User: The target is a putative molybdenum carrier protein from Legionella.

Target sequence: MNLPIDEIISGGQTGVDRAALDFAISHSIPHGGACPKGRFAEDGKLSEKYQMYEVGTDESQLSVNYSLRTVENIKQSDGTLILVPVYPIPEGVSDGTKMTIKKTKELKKPVFVYQFGHSSVEDIRDWLKQNKIKILNVAGPRESNFPGVYHKSYALLEALFSLNRSL

Starting nanobody, numbered sequentially: QVQLVESGGGSVQAGGSLRLSCAASGYTVDDYQTAWFRQAPGKGDERVAVINTKLGSTNYADSVKGRFTISQDNAKNTVYLQMNSLKPEDTALYYCASAGFGGTLRRSGNWGQGTQVTVSS

Predicted complex (target, then binder):
């Protein structure tokens, strides 16, 4: 099955967001999305190779700017794929992924929550087709909250696009 | 402020060639990603070619590989689509869009109105 995805976007954070950007670049799929003013992520400023646009007016208001870029990316996409190792996300984890899930529902935008080891890649493919998704927003936890989530997310995206399934 | 203006469309016999232009203003094409799309009657949009000179990459839809070439002239702030060995199936409205400048492909006004290509058998 050939996926008709025109662009993959994220917020540029470590973990799931970064895996999506690196996947898109590696496969010559258009990439981008909104990032906070100052291009901040938990590992520093985003490399210029990530061709993203900034939102917010004051880079010192980082929490506000993270929220603004999350809402912007939901609005600018056809749907949001959320990749998580555990769902629901535990109460003690401070992470923007809970906000992303909440905002997609408030904005009544398509959302699919994929839990590693429990959810089906084929269900993602069906969801993409049913919702005619061309601009895919990818979201999930940052690396510090779930070490290894970058690599799991990258592998998931390779499986989703089918060209990289194991033999 | 951002404008993308397509030109170079027209009618051509099968096997012929056309070169489309996407002239941009309000931003610098070298800093962003540019894609050509086409919409045939009764069909959805298809991304046919992408150029990202910052990353040194191009990508083509399987339906046009070997026949179409995307290129960019930074001095003219223009992206081109050279279309060779045209087939009736290539008949469509062709338009360009940019990613990264104020939005995503086709959702932020980062796309042009298009230029019609008609290929007769």
């Amino acid at each position: 099955m050939n996926l008709p995805i025109d662009e993959i976007i994220s917020g540029g954070q470590t973990g799931v967001d970064r895996a999506a950007l690196d996947f898109a670049i590696s496969h010559s799929i258009p990439h981008g999305g909104a990032c906070p003013k100052g291009r901040f992520a938990e590992d520093g400023k985003l490399s210029e190779k990530y061709q993203m646009y900034e939102v917010g007016t004051d880079e010192s208001q980082l929490s506000v700017n993270y929220s603004l870029r999350t809402v912007e990316n939901i609005k600018q996409s056809d749907g949001t794929l959320i990749l998580v190792p555990v769902y629901p996300i535990p109460e003690g984890v401070s992470d923007g992924t809970k906000m992303t899930i909440k905002k997609t529902k408030e904005l009544k935008k398509p959302v699919f929550v994929y839990q590693f080891g429990h959810s089906s890649v084929e269900d993602i493919r069906d969801w993409l087709k049913q919702n005619k998704i061309k601009i895919l927003n990818v979201a999930g936890p940052r690396e510090s909250n779930f070490p290894g989530v970058y690599h799991k997310s990258y592998a998931l995206l390779e499986a989703l696009f089918s060209l990289n399934r194991s033999l | 402020q951002v404008q993308l203006v397509e030109s170079g469309g027209g009618s051509v016999q099968a096997g012929g060639s056309l070169r489309l232009s996407c002239a941009a203003s309000g931003y610098t094409v070298d800093d962003y990603q540019t894609a050509w799309f086409r919409q045939a009657p009764g069909k959805g949009d298809e991304r046919v070619a992408v150029i990202n000179t910052k990353l040194g990459s191009t990508n083509y839809a399987d339906s046009v590989k070997g026949r179409f070439t995307i290129s960019q002239d930074n001095a003219k702030n223009t992206v081109y689509l050279q279309m060779n060995s045209l087939k009736p199936e290539d008949t469509a409205l062709y338009y360009c869009a940019s990613a990264g400048f104020g939005g995503t492909l086709r959702r932020s006004g980062n796309w042009g109105q298009g230029t019609q290509v008609t290929v007769s058998s």

All structures and outcomes here are model-based predictions, untested by experiment.

The first round is K54H in the binder's CDR2, where lysine rests against the target's Q51. What happens?

Expert: The edit is predicted to weaken binding sharply, and no reliable binding pose emerges. A short, rigid ring may be unable to follow the surface as flexible lysine does. The starting design remains the parent sequence.

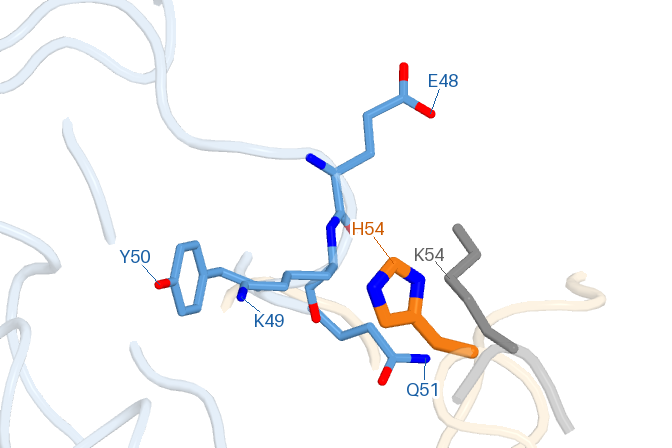
K54H, overlaid on the earlier pose near target K49 and Q51, with the old side chain gray, the new one orange and target residues blue. The close-ups each come from a single predicted structure, whose polar contacts are dashed; the description keeps to bonds found in a majority of the models.

User: Next is L105M in CDR3. The leucine lies against target E7 and P30, and its backbone hydrogen-bonds to E7.

Expert: The predicted effect is strongly negative, so the edit is dropped. The variant's placement is uncertain. Methionine is also hydrophobic, which suggests that leucine's branched shape matters.

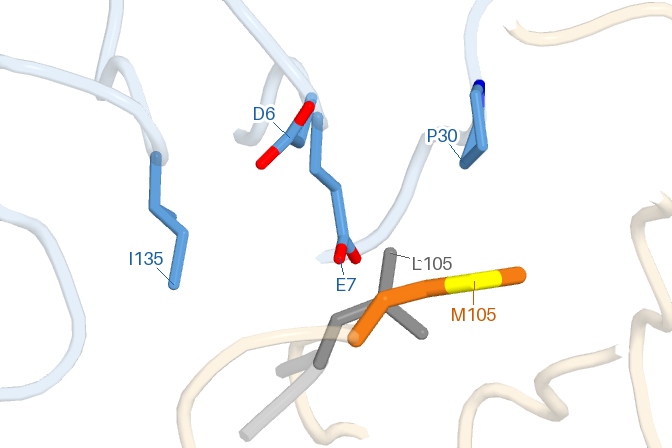
L105M beside target D6, E7, P30 and I135.

User: What about L105S, at that same leucine?

Expert: This too is predicted to weaken binding greatly, with no dependable pose, and leucine stays. Serine is small and polar, so both edits fit the idea that this spot needs a nonpolar side chain of a particular shape.

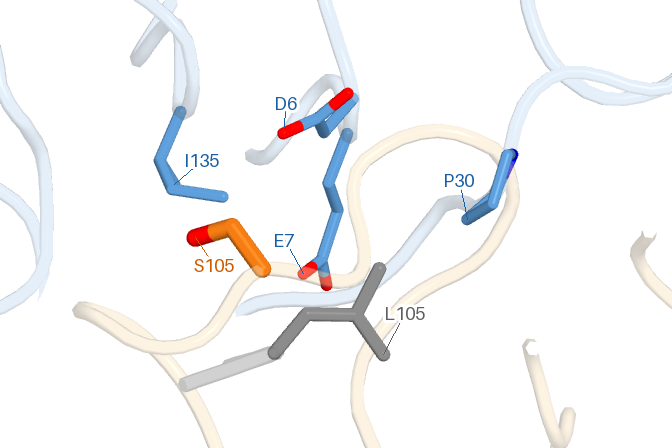
L105S, overlaid on the earlier pose near target E7 and P30.

User: In CDR1, Y32 only grazes target Q51. How does Y32L fare?

Expert: Predicted binding is essentially unchanged, and the edit is not kept. Leucine grazes Q51 too, while binder N59 gains a hydrogen bond to the backbone of target H27. The aromatic ring seems to contribute little here.

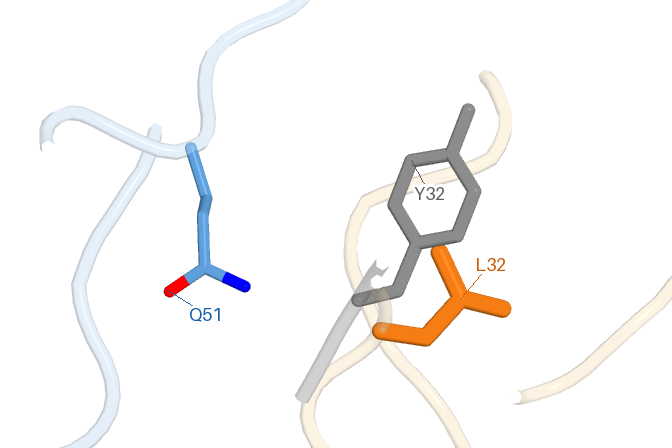
Y32L beside target Q51.

User: G100P changes a CDR3 glycine that lightly brushes target Q51, M52 and Y53.

Expert: It is predicted to strengthen binding greatly, and it enters the parent sequence. Proline makes no consistent contact with the target, so contacts do not explain the gain. Its ring restricts the backbone and may hold the loop in a shape suited to binding.

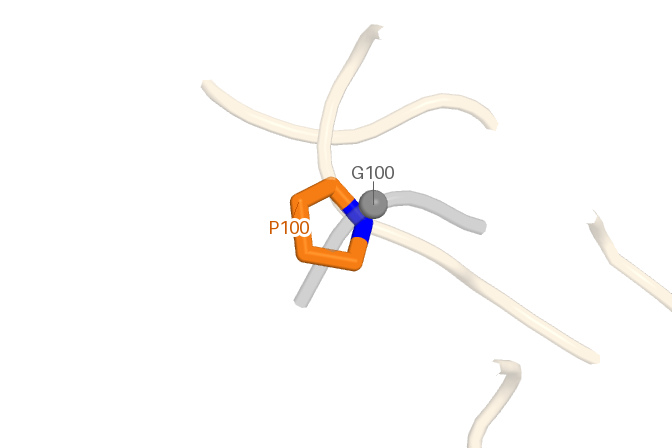
G100P, with the old binder overlaid on the new pose and no target residue close enough to draw.

User: Further along CDR3, S108 makes only faint contact with target Q76. What does S108Q do?

Expert: The predicted effect is positive, and Q108 is carried forward. Glutamine hydrogen-bonds to target Y53 and sits against both Y53 and Q76. The binder's framework residue D45 also gains a backbone hydrogen bond to target K134. The longer polar side chain probably reaches partners that serine cannot.

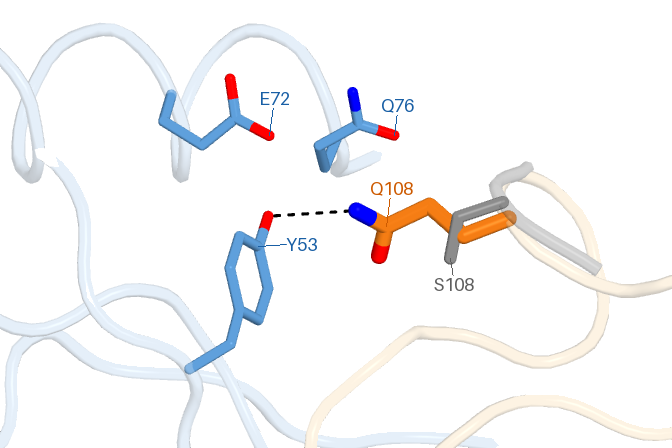
S108Q with target Y53, E72 and Q76.

User: Now R106N in CDR3. The arginine forms a salt bridge with target D6 and a backbone hydrogen bond to E7. It also leans on I135 and K134, despite sharing the latter's positive charge.

Expert: Binding is predicted to weaken sharply, so R106 stays. No trustworthy pose is found. Asparagine is short and neutral, and presumably supplies neither the charge pairing with D6 nor the long chain that covers the neighbouring surface.

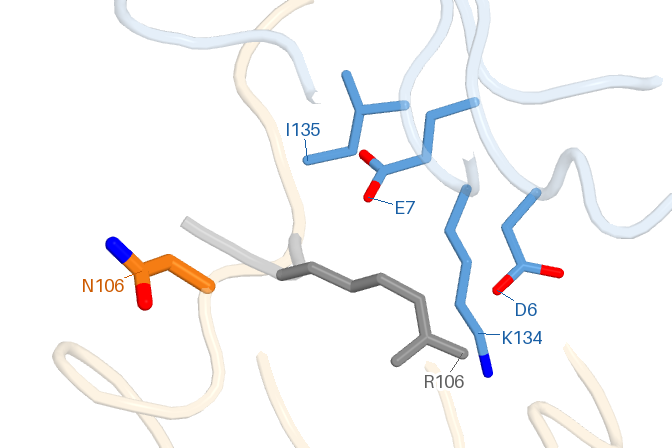
R106N, overlaid on the earlier pose near target D6, E7, K134 and I135.

User: And R107K? This CDR3 arginine contacts target Q76 and I135, hydrogen-bonds to the S77 backbone and forms a salt bridge with D78, close to the positive K109.

Expert: The predicted effect is neutral, leaving the parent sequence as it is. Lysine preserves those interactions and adds a hydrogen bond to the target's K75 backbone, while binder L105 loses its packing against target E7. Nothing specific to arginine appears necessary.

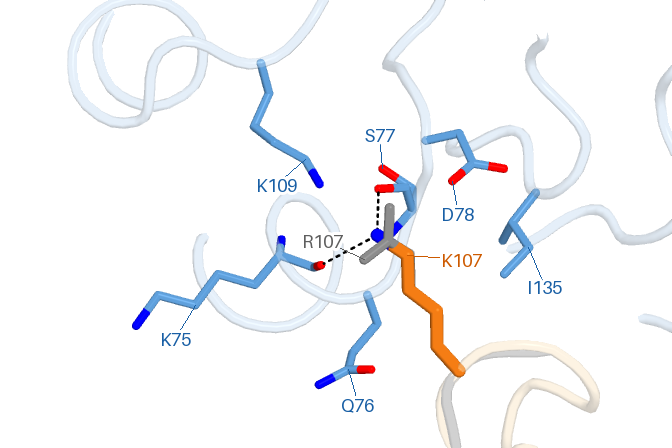
R107K among target K75, Q76, S77, D78, K109 and I135.

User: In the current parent sequence, CDR1's Q33 just skims target P30. What comes of Q33I?

Expert: Predicted binding hardly moves, and the edit is set aside. Isoleucine settles against P30, a reasonable nonpolar pairing, but binder L55 and L105 lose their packing against target H31 and E7, respectively. Those changes may cancel out.

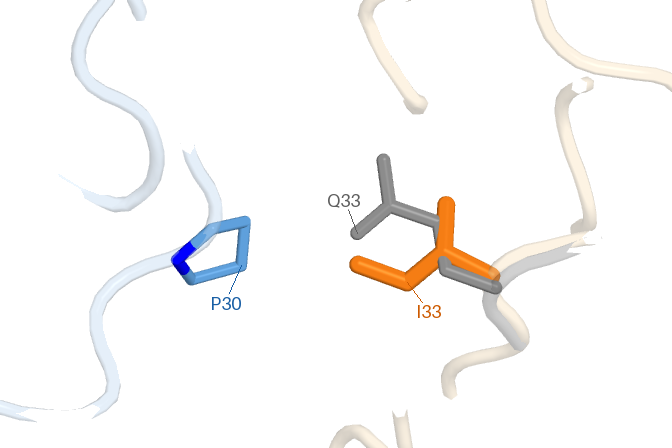
Q33I beside target P30.

User: Q108L replaces the glutamine that hydrogen-bonds to target Y53 and nestles against Y53 and Q76.

Expert: The predicted effect is strongly negative, and glutamine is retained. Leucine still touches both residues but cannot make the hydrogen bond. Elsewhere, binder D62 gains a hydrogen bond to target N2, N59 loses its bond to the target's H27 backbone, and L105 stops packing against target E7. Taken with the serine result, this suggests position 108 needs both reach and a polar tip.

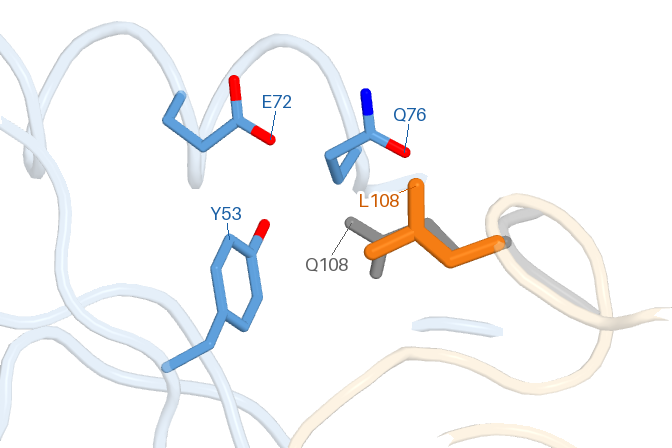
Q108L with target Y53, E72 and Q76.

User: G103 in CDR3 has only glancing contact with target E7 and Y53. What about G103Y?

Expert: It is predicted to strengthen binding and joins the parent sequence. The new tyrosine lies against target Y53, probably adding aromatic contact that glycine cannot offer. The gain comes even though binder D45 loses its salt bridge and backbone hydrogen bond to target K134, and L105 its packing against target E7.

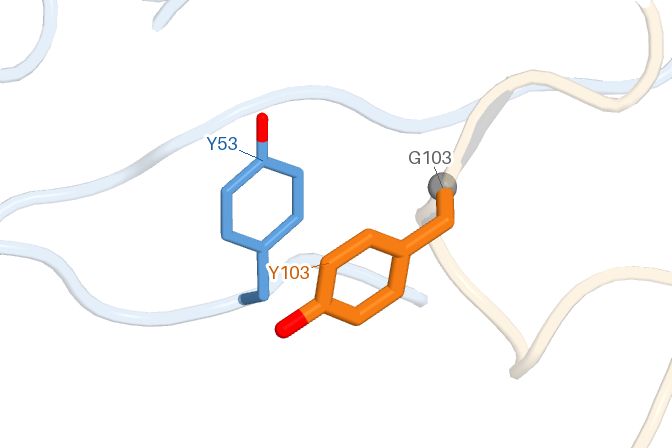
G103Y beside target Y53.

User: R106N comes up again, now with Y103 present. The arginine still pairs with target D6, bonds to E7 through the backbone and rests on K134 and I135.

Expert: The predicted effect is again strongly negative, and the edit is rejected. This time there is a pose, in which asparagine keeps only the I135 contact. Binder T104 gains contact with target E7, while N59 loses its hydrogen bond to the target's H27 backbone. Arginine's charge and length likely matter in both backgrounds, though this edit cannot separate them.

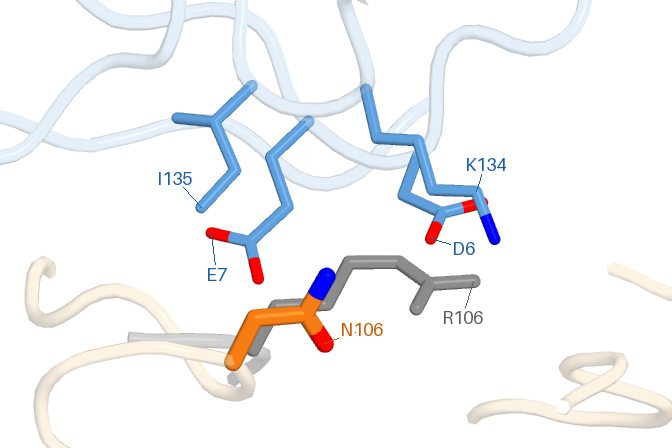
R106N with target D6, E7, K134 and I135.

User: How does Q33K do, replacing the glutamine that skims target P30?

Expert: There is no appreciable change in predicted binding, so Q33 stays. Lysine only brushes target E7 and H31, and binder D45 regains its salt bridge with target K134. With polar, nonpolar and charged residues faring alike, position 33 looks permissive.

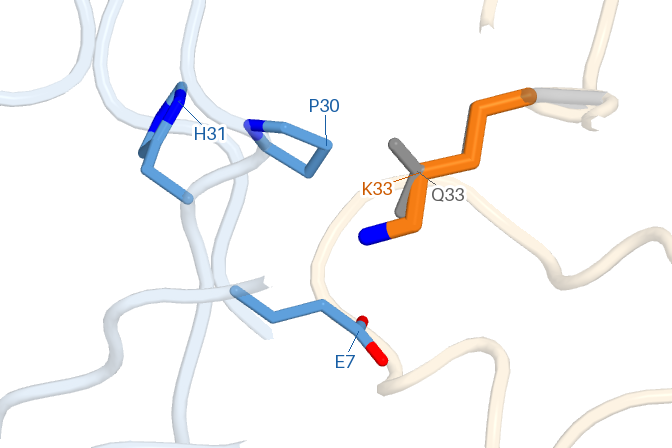
Q33K near target E7, P30 and H31.

User: T104D alters a CDR3 threonine that sits against target I135.

Expert: A large weakening of binding is predicted, and threonine is kept. The variant has no well-defined pose. Aspartate would put a negative charge beside nonpolar I135 and near acidic E7, which is probably unfavorable on both counts.

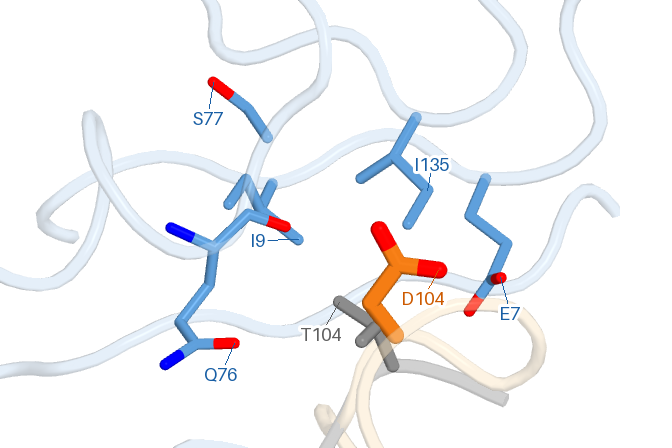
T104D, overlaid on the earlier pose near target E7, I9, Q76 and I135.

User: R107G removes the side chain that contacts target Q76 and I135, hydrogen-bonds to the Q76 and S77 backbones, and pairs with D78 near K109.

Expert: Predicted binding stays about level, and the edit is not adopted. Glycine retains only a light touch on I135, so the arginine's contacts seem to bring little net benefit. Repulsion from K109 and the cost of immobilizing a long side chain may offset them.

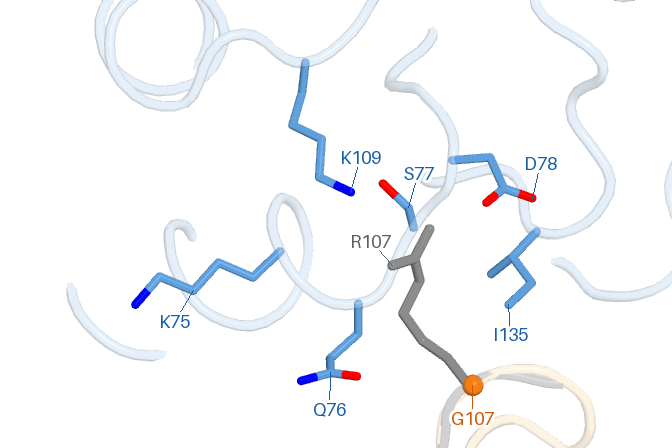
R107G near target Q76, S77, D78, K109 and I135.

User: Which design comes out best, and what does this target want from a binder?

Expert: The best design carries G100P, G103Y and S108Q. It is predicted to bind far more strongly than the starting nanobody, with a confidently modelled interface.

Its sequence: QVQLVESGGGSVQAGGSLRLSCAASGYTVDDYQTAWFRQAPGKGDERVAVINTKLGSTNYADSVKGRFTISQDNAKNTVYLQMNSLKPEDTALYYCASAPFGYTLRRQGNWGQGTQVTVSS

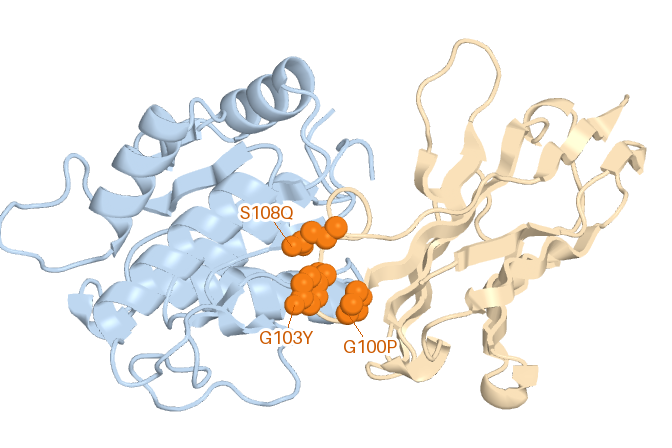
The whole final complex, with the target pale blue, the binder pale orange and side chains that differ from the start shown as orange spheres.

The predictions favor an interface carried by CDR3. They favor proline at binder position 100, probably for loop shape, and an aromatic ring at 103 with a long polar side chain at 108, both engaging target Y53. They also favor keeping threonine at 104 against target I135, leucine at 105 with its backbone bonded to target E7, and a long, positive arginine at 106 for target D6. Binder R47, V50, N52, L55 and N59 add contacts around target D6, H27 to H31 and Q51, though no edit probes their importance.

Positions 32, 33 and 107 tolerate the edits tried, without predicted gain. The predictions argue against histidine at 54, negative charge at 104, methionine or serine at 105, a short neutral residue at 106, and exchanging the polar tip at 108 for a hydrophobic one.